Scientist: The target is cob(I)yrinic acid a,c-diamide adenosyltransferase from Alteromonas: MKIYTRTGDKGSTQIYADKAVRVDKDDLVVQSYGDMDELNSHIGLLAAYVAARHKPMLHDIQRNLFQAGFAISASSTLTQTDVENLETLIDSITNKMQPNTTFVLPGGSKAAAQAHVCRAVCRRAERAVISLSKHYEVPEVVHAYLNRLSDFLFTFARFMNVEAGVEETKV

The starting minibinder is: MKNFFSEKTRKAILEYFKEEGFTSSAIQDLVLELIREFSDLSEEEKKQMIKDLLEIAIDELEKNGGDKHNLRTLKSYLKYF

Predicted complex (target, then binder):
């Protein structure tokens, strides 16, 4: 058995609640950090597959994911503006693509396939943070950012196929 | 057909969206799961299924004052049905 307890920073009155909370919170926090770290690594790999003009935006997303992690247990620079930046990206990309009345098999170009991997891992990270938030306060901006990021990654995956001239496979 | 999904299935779909989010990304994954369960759907039936999923999510977002960007995004997909 690993140590589930930790020394409370704020005094002994938290040890009783901290023990019960820390066992569940430590597991859920570790899961949330792990999923966000895995996502960040996958976005790094996505950045390796995309044209150079897309890399700075993906690196900005990676920095924001570090800030989302900090927001769970400490202060963070993540704000609603970062969510709005994702919204702007989604809208811009959507306006460049033809309307589609269907959904697709995840795949296509290497960049699109990797963006779908990022999308799936992002949704798992969001589920982990939602599970954490059922018991402990998590800033709403973290939920908003992860929710919007998965939608951006879906949109971006489709855009990477458009740029590569790869037809997506209908479901 | 008026509604592709039974009331039991609609309730399960709403629970899925509450857990997974009201996003095109979440709909993408649900479509893949449902296509697997309904393996003999015609192209018209797939289109109707997707339309019904969008409407379920949009109706819930409107009813509960949900995320406005999610609502706008899903409505943009619905316009082409």

Colleague: All structures and effects here are computed predictions, so real binding may differ.

Scientist: What happens when the binder takes T to S at position 23 and S to K at position 76?

Colleague: Predicted affinity increases, and this variant becomes the template. Loop residue S23 rests against target D151, as T23 did, while K76 in helix 4 newly grazes target D91 and P99. The binder also shifts, and the contacts don't single out either mutation.

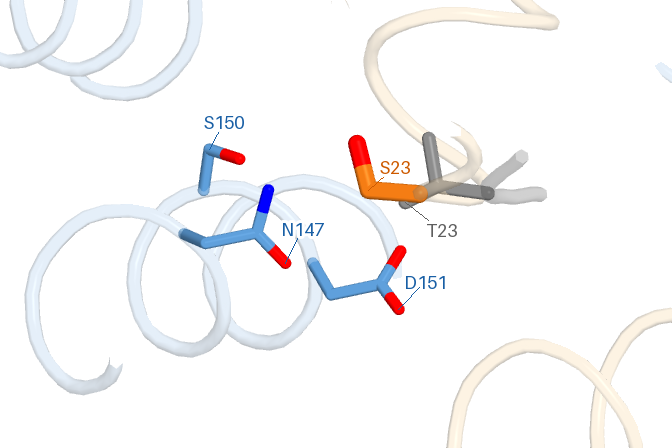
T to S at position 23 with target N147, S150 and D151; the old side chain is gray, the new one orange and target residues blue. Throughout, dashed lines are the polar contacts of just the one model drawn; the text follows the consensus of the predictions, so the two can differ.

Scientist: What about V to I at position 31, I to L at 35 and K to F at 46?

Colleague: They are expected to reduce affinity, so the template stays. Binder I31 keeps target F103 but loses V171, which binder positions 35 and 46 still touch. The new shapes may fit this hydrophobic patch less well.

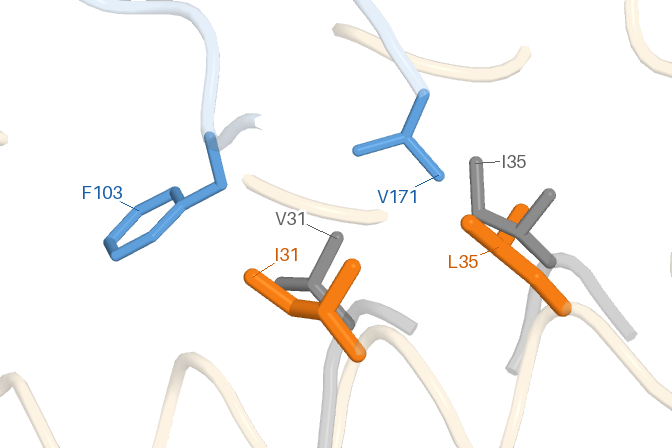
V to I at position 31 and I to L at 35, with target F103 and V171.

Scientist: And S to K at position 25, I to F at 27 and E to R at 33?

Colleague: That variant is predicted to weaken binding greatly and is dropped. In the template, S25 hydrogen-bonds to target R119 and sits against S150, binder I27 touches target F103, and binder E33 has no lasting partner. The variant cannot be placed reliably, so crowding by larger side chains is only a guess.

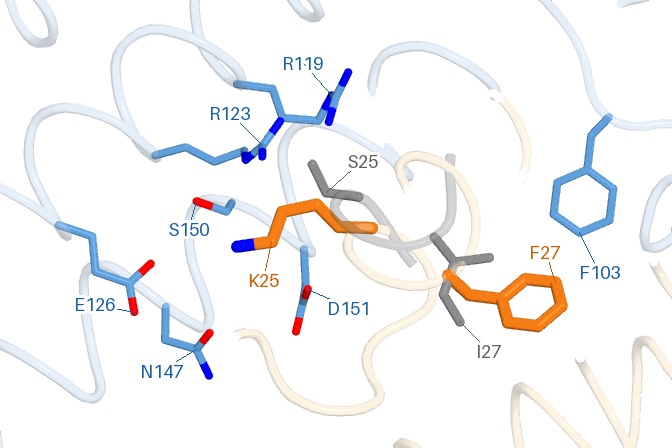
S to K at position 25 and I to F at 27, with target residues including F103, R119 and S150.

Scientist: How about S to G at position 24, I to L at 27 and R to H at 72?

Colleague: Predicted affinity decreases, so none is kept. Binder G24 retains the backbone hydrogen bond to target D151, but lacks the side chain that bonded to D151 and touched F154. Binder H72 loses the salt bridge to target D91, while L27 still meets target F103. Either loss could matter.

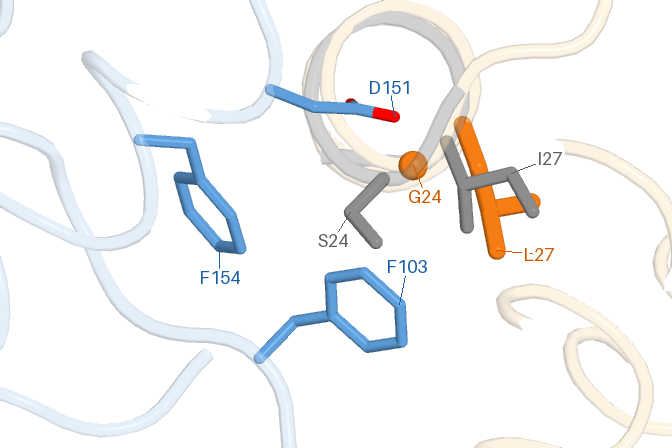
S to G at position 24 and I to L at 27, with target F103, D151 and F154.

Scientist: What does D to S at position 67 do alone?

Colleague: It is predicted to be harmless, but brings no gain and isn't adopted. This binder loop residue gives up its salt bridge to target R148. The bridge seems dispensable here, perhaps offset by a new hydrogen bond from binder N70 to target D151.

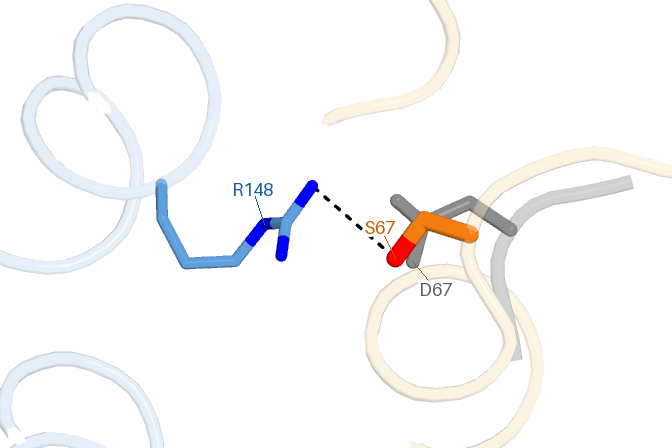
D to S at position 67, with target R148.

Scientist: And E to N at position 20, I to A at 27 and F to N at 38?

Colleague: Predicted affinity is about the same, and the template stands. Binder N20 loses the salt bridges to target R123 and R127 but still contacts both. Binder A27 still reaches target F103, and position 38 stays off the interface. Apparently neither the charge at 20 nor the bulk at 27 is essential.

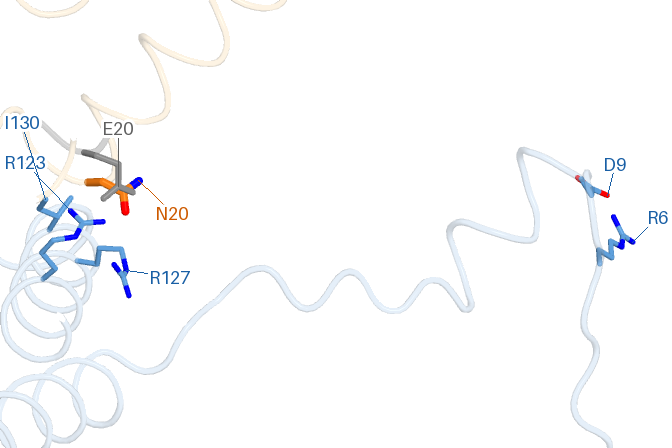
E to N at position 20, with target residues including R123 and R127.

Scientist: What about T to Q at position 9, S to V at 24 and I to V at 35?

Colleague: Together they are expected to enhance affinity, and they enter the template. Binder V24 loses serine's side-chain hydrogen bond to target D151 but keeps the backbone one, and now touches target F103 as well as F154. A small hydrophobic group plausibly suits those rings. However, binder Q9 also gains target Y4, and V35 retains target V171, so the credit can't be assigned.

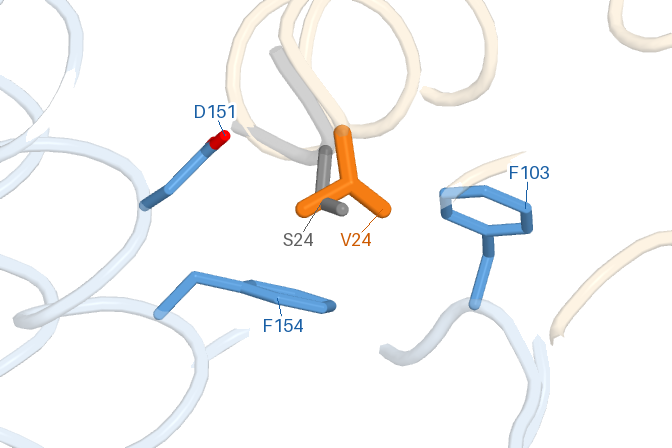
S to V at position 24, with target F103, D151 and F154.

Scientist: Then E to G at position 20, E to Y at 43 and H to Q at 69?

Colleague: Little change in affinity is expected, so they aren't carried forward. Binder G20 trades both salt bridges for a backbone hydrogen bond to target R123, again suggesting the charge is optional. Binder Q69 keeps target E87 and R148 but loses I90 and D91. Binder position 43 has no steady partner either way.

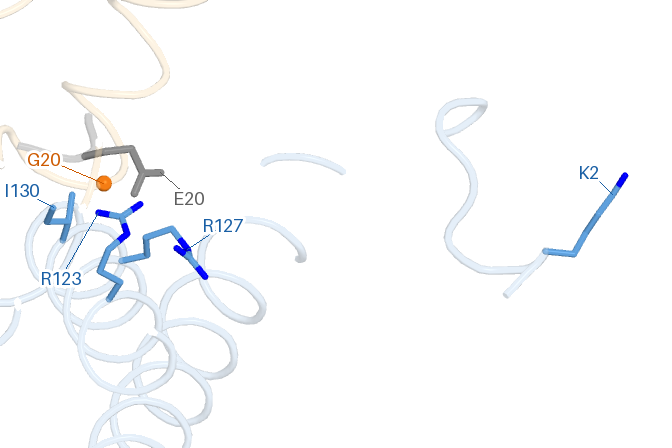
E to G at position 20, with target K2, R123, R127 and I130.

Scientist: How do V to E at position 31 and K to T at 76 fare?

Colleague: Predicted affinity decreases sharply, and both are discarded. Binder E31 still lies against target F103 but loses V171, while T76 gives up only glancing contacts. The likelier cause is the carboxylate, which would have to shed water against a nonpolar surface, though this pair doesn't isolate it.

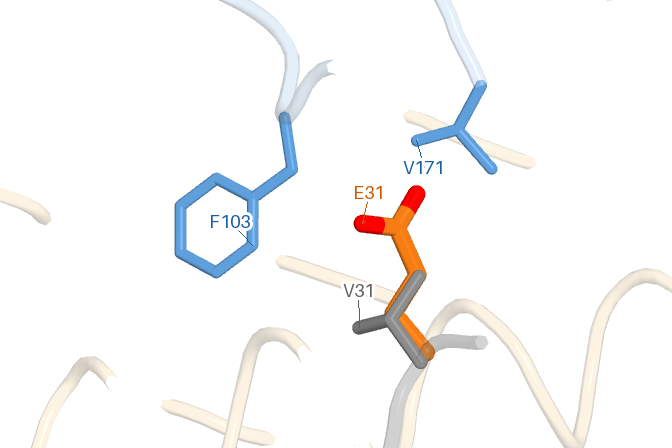
V to E at position 31, with target F103 and V171.

Scientist: What about H to R at position 69?

Colleague: The mutation is predicted to be neutral, and the template keeps histidine. Arginine turns the hydrogen bond with target D91 into a salt bridge, but loses target I90 and brings positive charge near target R148. Those effects may cancel.

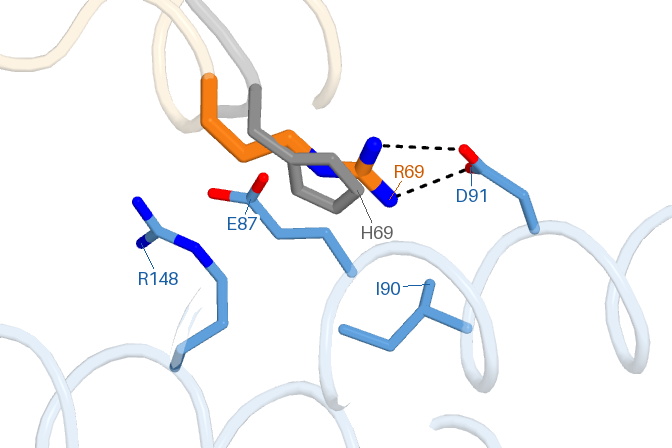
H to R at position 69, with target E87, I90, D91 and R148.

Scientist: And E to Q at position 20, H to D at 69 and Y to E at 80?

Colleague: This combination is predicted to be very harmful and is set aside. Binder D69 loses target I90, D91 and R148 and puts negative charge beside E87. Binder Q20 swaps its salt bridges for a hydrogen bond to target R123, and E80 loses tyrosine's hydrogen bond to the backbone of target P99. Since earlier variants tolerate an uncharged position 20, suspicion falls on the new acids.

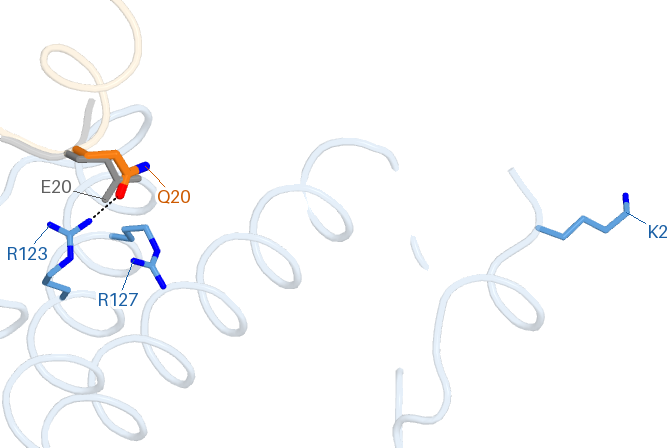
E to Q at position 20, with target K2, R123 and R127.

Scientist: What does H to Y at position 69 do?

Colleague: It is predicted to strengthen binding and joins the template. Binder Y69 lies against target E87 and R148, without histidine's contacts to I90 and D91. A broad, neutral ring may cover these oppositely charged side chains while repelling neither, though the contacts alone don't establish that.

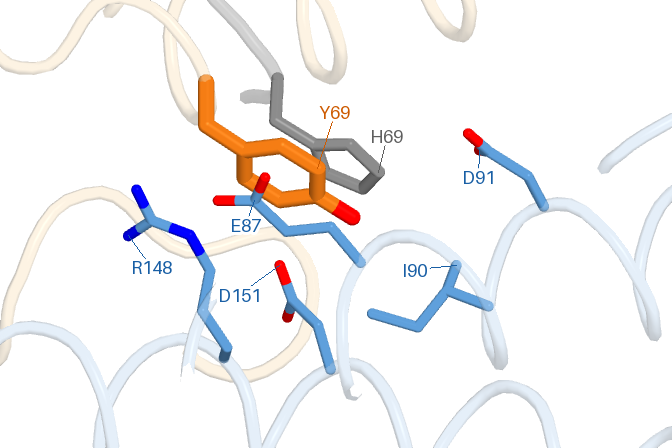
H to Y at position 69, with target residues including E87, D91 and R148.

Scientist: How about E to D at position 19, Y to N at 80 and F to Q at 81?

Colleague: They are predicted to be helpful, giving a new template. Where binder E19 only brushed target R127 and I130, D19 forms a salt bridge with target K134. Binder position 80 moves from target P99 to T101, and position 81 exchanges contact with target T102 and F103 for a hydrogen bond to the T101 backbone. Any of these could contribute.

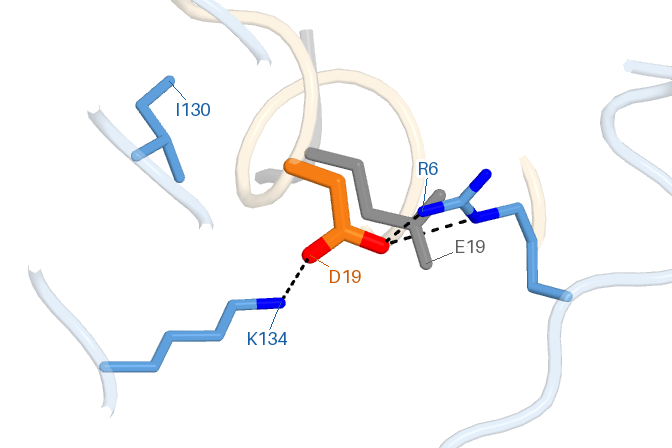
E to D at position 19, with target R6, I130 and K134.

Scientist: And Y to D at position 69?

Colleague: That is expected to reduce affinity, so tyrosine stays. In this template Y69 touches target I90 along with E87 and R148. Aspartate loses I90 and sits close to the like charge of E87, while binder D67 loses its bridge to target R148. Repulsion and a smaller contact surface are plausible causes.

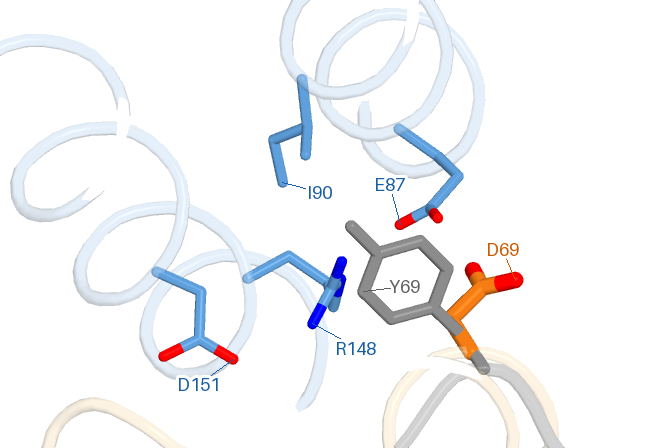
Y to D at position 69, with target E87, I90, R148 and D151.

Scientist: What about K to V at position 18, D to S at 67 and Y to Q at 69?

Colleague: Predicted affinity decreases steeply, leaving the template unchanged. Binder V18 loses a faint contact with target I130, S67 loses the bridge to target R148, and Q69 hydrogen-bonds to target E87 but leaves I90. Binder D19 also loses its bridge to target K134. S67 and Q69 each appear in neutral variants of earlier templates, so the cost may come from removing tyrosine or from accumulated losses.

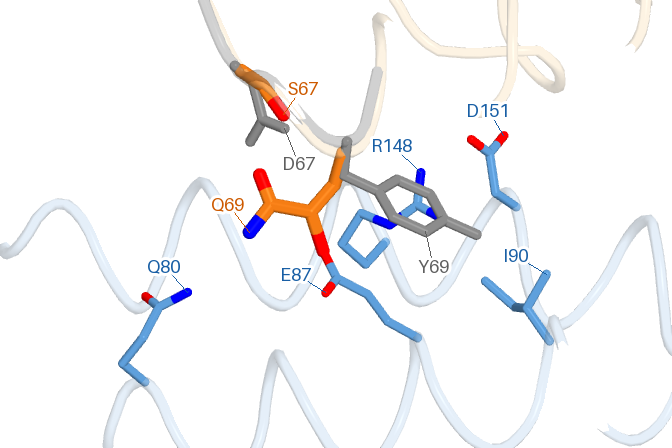
Y to Q at position 69 and D to S at 67, with target residues including E87, I90 and R148.

Scientist: Which design is best overall?

Colleague: The current template, predicted to bind far more strongly than the starting design. It carries Q9, D19, S23, V24, V35, Y69, K76, N80 and Q81: MKNFFSEKQRKAILEYFKDEGFSVSAIQDLVLELVREFSDLSEEEKKQMIKDLLEIAIDELEKNGGDKYNLRTLKKYLKNQ

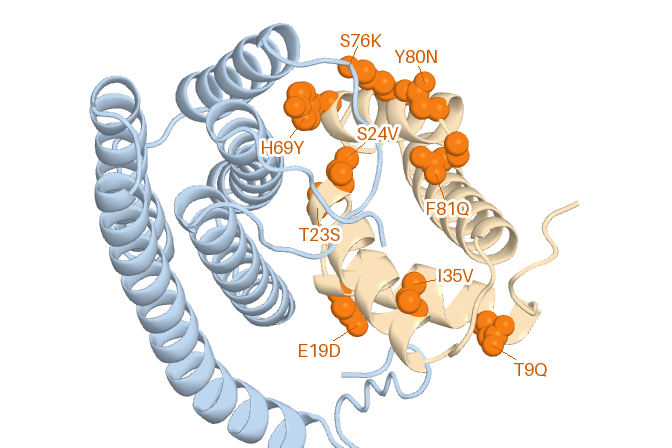
The final complex, with the target pale blue, the binder pale orange and side chains that differ from the start as orange spheres.

Scientist: So what does this target want from a binder?

Colleague: The predictions favor a hydrophobic face on binder helix 2, with V24, V31, L32 and V35 covering target F103, P106, F154 and V171. Polar contacts border it: binder S25 bonds to target R119 and D151, Q28 to the backbone of target V104, and D29 to target R119 and R123. At binder position 69, they favor a neutral aromatic ring against target E87 and R148, the only gain traced to a single mutation. As a group, they also favor binder D19 near target K134 and polar terminal residues beside target T101. The binder's charge at 20 looks optional, as does that at 67 when removed alone.

They disfavor an acid at binder position 69. Less certainly, because those mutations come in combinations, they also argue against an acid at 31, glycine at 24 and added bulk around 25 and 27.